# Reading a nanobody interface, side chain by side chain

The target is a DUF2218 domain-containing protein from Leucothrix, possibly just one domain of it. The site lies mostly on β-strands, where hydrophobic side chains mix with polar and acidic ones, and extends to a few loop residues.

Target sequence: MKYLSNTQVSAEKSQRYINSLGKHFARKIPVDFEENEIIIRFEMGICTMSAAGEEMNFVCAANSSDDLEIVKDVIGSHIIKYGELKEVTVTWTDQT

Starting nanobody: EVQLVESGGGLVQAGGSLRLSCVASGINGALKYIAWYRQPPGNERDWVATIISRLIYFADSVKGRFTVSRDNAKNTLYLQMNSLEPEDTATYYCWDFIRNIWGQGTLVTVSS

Co-folded model of the target and the binder:
């Protein structure tokens, strides 16, 4: 997977938030819950989620730019569904 | 200050093996988010591998010949290159794609 992007989002309860988001996705798709990160395995790519202090890190990867955009859109739309994050603009840094 | 340094390049005959190292300095934490690229002489950089935490993805041209391992105590990522061919001749770079830091590269020359 050579198409890569990441975003960093601040939240007071960062670990609790990514745990909740990981459980949401795990209802329908494979999710690996590791000690320091959560890995969401979409059919078209992956996203890793990790937390340190009040920072959440989201790393997306895919085999094409179109698939990468799909993964980013799904993750970005779910980040802003939670109360304190509803007004956050998610800004992605593409590394392609 | 954060740096990546590649090493282990050299001259090898076709069919041979080399192990490259990517060593991070000035960073606590692992080489979690690394890509390997290579630049053949006179050509653009080509993607070789992506490491995302424990997940490792390879370009089709190296799949089955190249593997990745790590030593977290030494803050080092290894690229094991087996069954080398002349077309693998390139300068190999490791790239921390979260921090956008490139190593200076290590030259691999595969002779026939």

Every structure and binding effect described here is computed, and none is measured. Residues are numbered sequentially along each chain, not by an antibody scheme. Each mutant is made from the best design so far and compared with it.

## I52→W

The binder's I52, in CDR2, packs against target I46. What happens with tryptophan there?

Result: This mutant is predicted to bind far worse and is dropped. It cannot be placed on the target with confidence, perhaps because the large indole ring has no room.

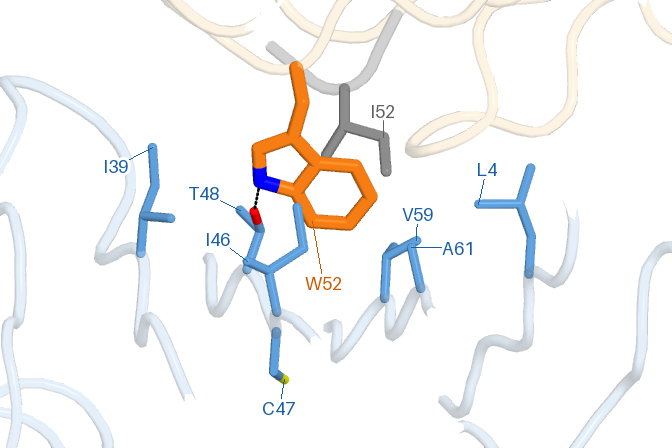
I52→W near target I46, T48 and V59, with the old side chain gray, the new one orange and target residues blue. Only one of the repeated predictions is pictured each time, with dashes for its possible hydrogen bonds; the text follows the consensus of the predictions, so the two can differ.

## Y57→A

Binder Y57, also in CDR2, rests on target M1 and I46. How does alanine compare?

Result: Predicted binding is about the same, and tyrosine stays. Alanine only grazes M1, suggesting that the tyrosine ring contributes little.

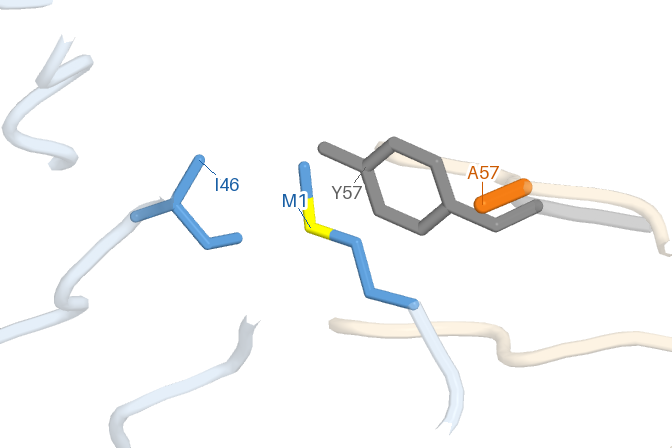
Y57→A beside target M1 and I46.

## T50→G and R54→F

In CDR2, binder T50 hydrogen-bonds to the backbone of target M1 and packs against L4. Binder R54 forms salt bridges with target D32 and E34, though it lies near the like-charged R41. What do glycine and phenylalanine do together?

Result: The pair is predicted to destabilize the complex greatly and is discarded. Glycine makes no lasting contact, while phenylalanine lies against target D32, E34 and I39 without a charge to pair. Either loss could be responsible.

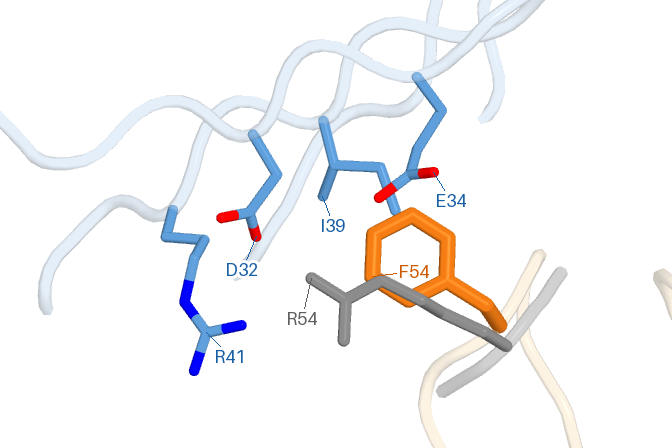
R54→F among target D32, E34, I39 and R41.

## Y57→W and N100→P

Binder Y57 touches target M1 and I46, while N100, in CDR3, just brushes target Q95. What follows from tryptophan and proline?

Result: The modelled interaction gets stronger, and both replacements are carried forward. W57 meets the same partners, possibly with a broader hydrophobic face. P100 has no consistent target contact but might stiffen the loop. Their contributions cannot be separated.

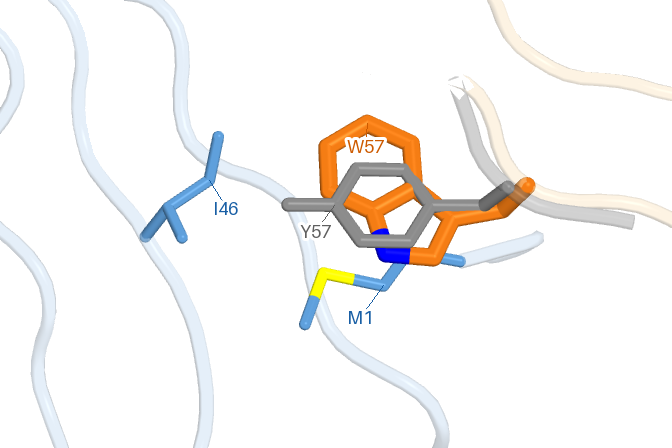
Y57→W beside target M1 and I46.

## I98→V

Binder I98, in CDR3, packs against target N6 and V59. Does valine, one carbon smaller, make a difference?

Result: No real change in binding is predicted, so isoleucine remains. Valine still touches N6 but not V59, a contact that appears dispensable.

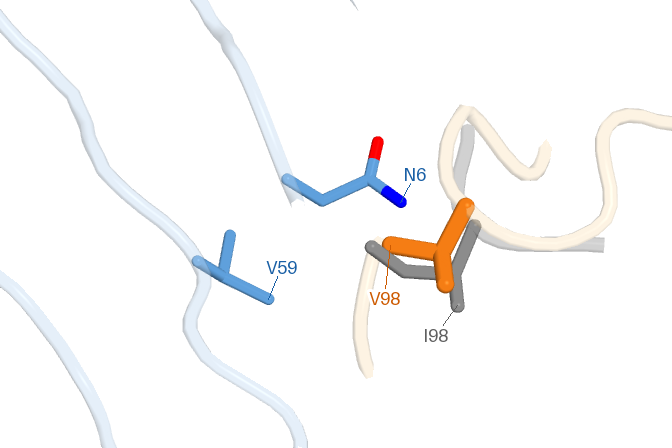
I98→V near target N6 and V59.

## W95→A

The binder's W95, in CDR3, leans on target Q95. What is the effect of alanine?

Result: The replacement is expected neither to help nor to hurt, and is not kept. Alanine has no stable hold on the target, so the tryptophan seems to add little overall.

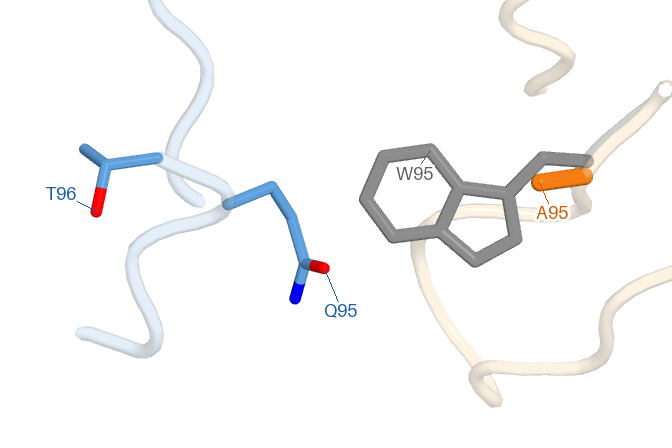
W95→A near target Q95 and T96.

## T50→L

Binder T50 offers a hydroxyl to the backbone of target M1 and touches L4. How does leucine fare?

Result: This is expected to be a much weaker binder, so threonine stays. Leucine packs against M1 and L4, and binder L55 gains contact with target R41, but the hydrogen bond is gone. Extra bulk beside an unpartnered backbone group is a likely cost.

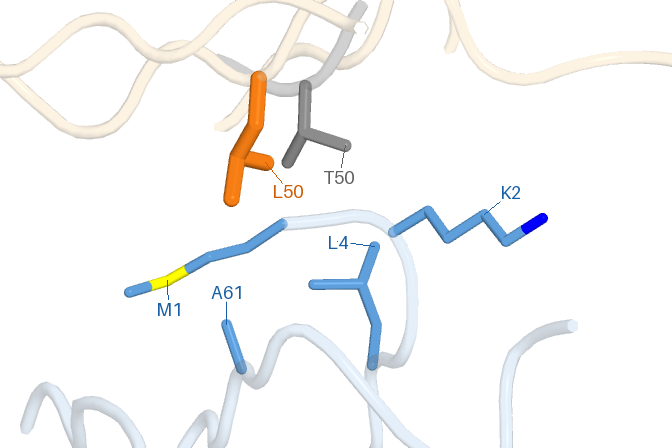
T50→L near target M1, K2 and L4.

## F97→I

Binder F97, in CDR3, packs against target L4, V59 and Q95, and its backbone hydrogen-bonds to Q95. What does isoleucine do here?

Result: The mutant is predicted to bind worse and is set aside. Isoleucine retains only L4. Binder I52 picks up target I46, but Y33 loses target V59 and I98 loses target N6. The flat ring probably both covers this patch and positions its neighbours.

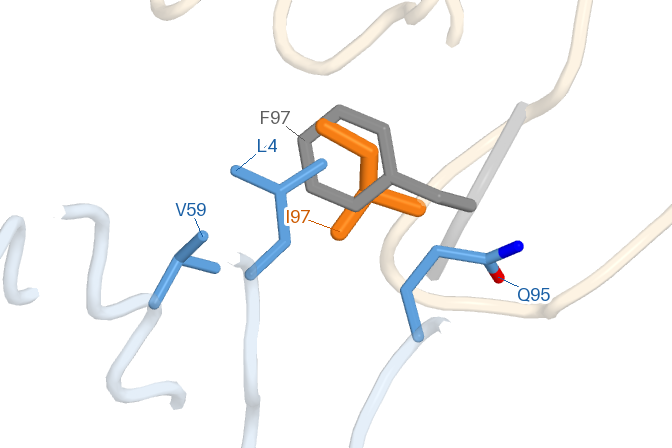
F97→I among target L4, V59 and Q95.

## Y33→L and I52→L

Binder Y33, in CDR1, hydrogen-bonds to target E37 and touches V59. Binder I52 now packs against target T48. What if both become leucine?

Result: The pair is expected to hurt greatly and is not retained. No reliable bound arrangement emerges. Losing the tyrosine hydroxyl or shifting the branch point at position 52 could each matter, and this mutant cannot distinguish them.

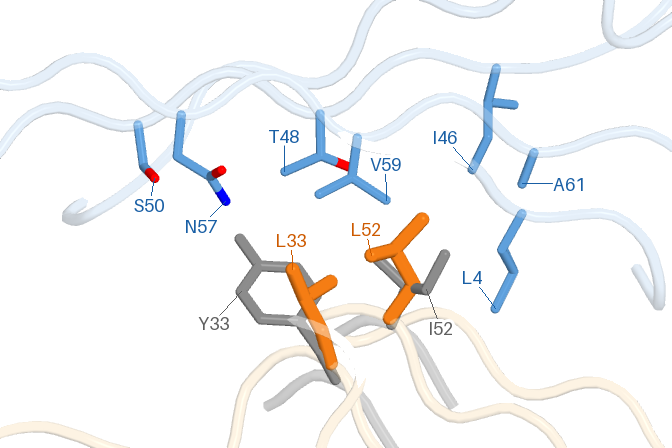
Y33→L and I52→L facing target I46, T48 and V59.

## W95→L

Binder W95 still rests against target Q95. How does leucine compare?

Result: Leucine is predicted to stabilize the complex and joins the best design so far. It keeps the Q95 contact, although binder F97 loses its backbone hydrogen bond to that residue. A medium side chain may preserve packing that alanine lacks while fitting more easily than tryptophan, but the contacts alone do not explain the gain.

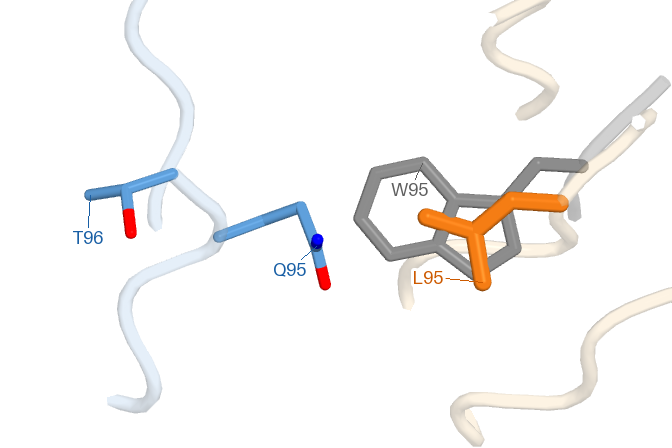
W95→L near target Q95 and T96.

## I98→V alongside L95

Binder I98 contacts target N6 and V59 as before. What does valine do with leucine at position 95?

Result: This time the replacement is expected to help, and it is kept. Valine again touches only N6, so its contacts do not account for the difference. L95 may change how CDR3 settles, making the effect depend on context.

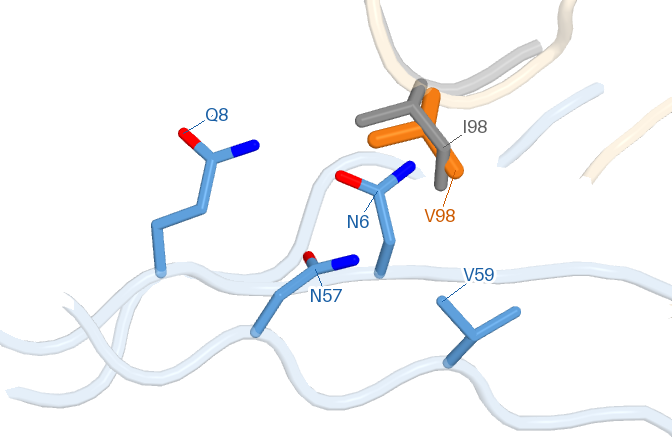
I98→V near target N6, Q8, N57 and V59.

## T50→S

Binder T50 bonds to the target's M1 backbone and touches L4. What happens when serine removes its methyl group?

Result: The modelled interaction is essentially unchanged, and threonine stays. Serine preserves both interactions, and binder I52 gains contact with target V59. The methyl appears optional.

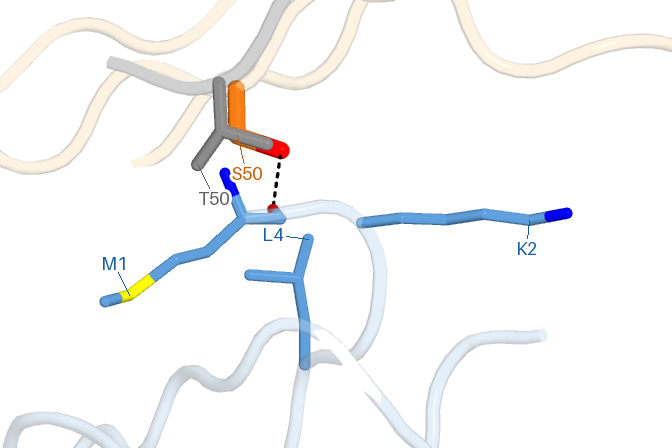
T50→S near target M1, K2 and L4.

## T50→V

Valine resembles binder T50 in shape, with a methyl replacing the hydroxyl that bonds to target M1. How does it fare?

Result: The modelled interaction gets weaker, so valine is rejected. It packs against target L4 but lacks the hydrogen bond, and framework residue W47 of the binder loses contact with M1. Because size hardly changes, this points to the hydroxyl.

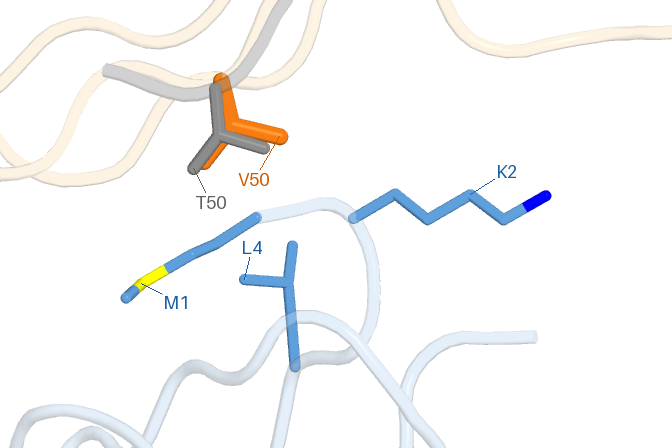
T50→V near target M1, K2 and L4.

## R54→K

Binder R54 pairs with target D32 and E34, close to the positive R41. What changes with lysine?

Result: The mutant is predicted to bind about equally well, and arginine remains. Lysine pairs only with E34 but is no longer close to R41, so lost attraction and eased repulsion may cancel.

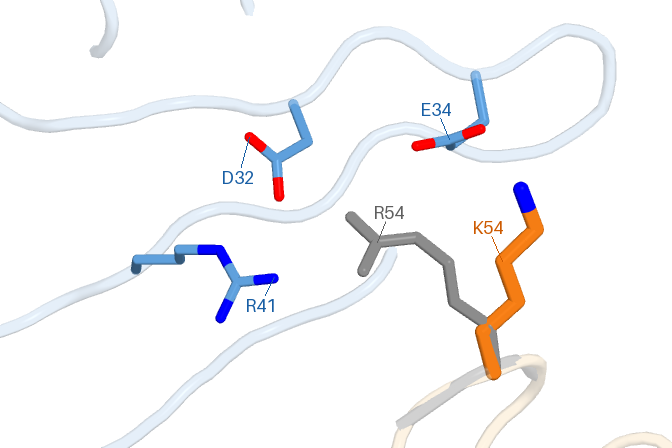
R54→K among target D32, E34 and R41.

## V98→H

Binder V98 packs against target N6. What does a polar histidine ring do there?

Result: Histidine is predicted to destabilize the complex, and valine stays. The ring keeps the N6 contact and adds hydrogen bonds to target Q8 and N57. These may not repay the cost of displacing water and fitting a larger side chain.

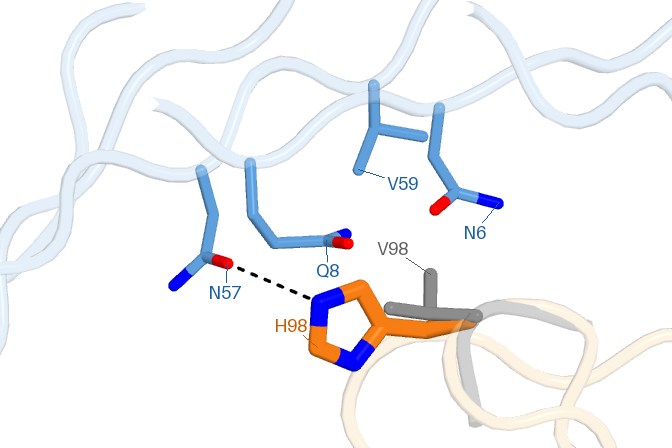
V98→H among target N6, Q8 and N57.

## T50→M

Binder T50 sits against target L4, hydrogen-bonded to the M1 backbone. How does flexible methionine compare?

Result: Methionine is expected to make a far weaker binder and is discarded. It touches L4 but loses the M1 bond, and a backbone hydrogen bond that binder F97 now makes to target N6 also disappears. As with leucine, bulk probably compounds the missing hydroxyl.

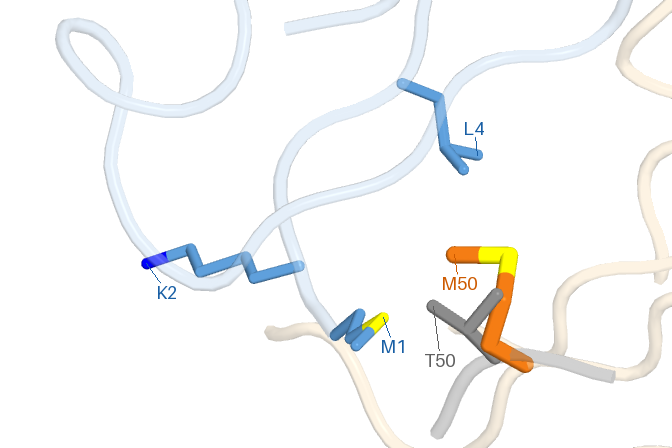
T50→M near target M1, K2 and L4.

## The final design

The best design overall carries Y57→W, W95→L, I98→V and N100→P. It is predicted to bind far better than the starting nanobody, with a confidently modelled interface.

Final sequence: EVQLVESGGGLVQAGGSLRLSCVASGINGALKYIAWYRQPPGNERDWVATIISRLIWFADSVKGRFTVSRDNAKNTLYLQMNSLEPEDTATYYCLDFVRPIWGQGTLVTVSS

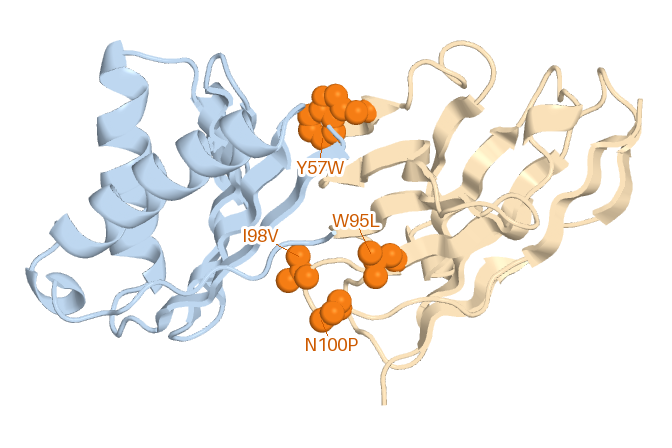
The final complex, with the target pale blue, the binder pale orange and side chains that differ from the start as orange spheres.

## What this target wants from a binder

The predictions favor a small hydroxyl-bearing side chain, threonine or serine, at binder position 50 to meet the target's M1 backbone. They also favor phenylalanine over isoleucine at 97, covering target L4, V59 and Q95. Nearby, leucine at 95 and valine at 98 suit CDR3 best, with valine's predicted advantage appearing only alongside L95. W57, against target M1 and I46, is favored together with P100.

In the model, binder K32, Y33 and S53 engage target E37, while W47 covers target M1 and K2 and L55 meets target I39; none is tested alone. At 54, arginine and lysine serve about equally beside the target's acidic residues.

The predictions argue against hydrophobic replacements at 50, especially bulky ones, tryptophan at 52 and histidine at 98. They also disfavor combining Y33→L with I52→L, or T50→G with R54→F.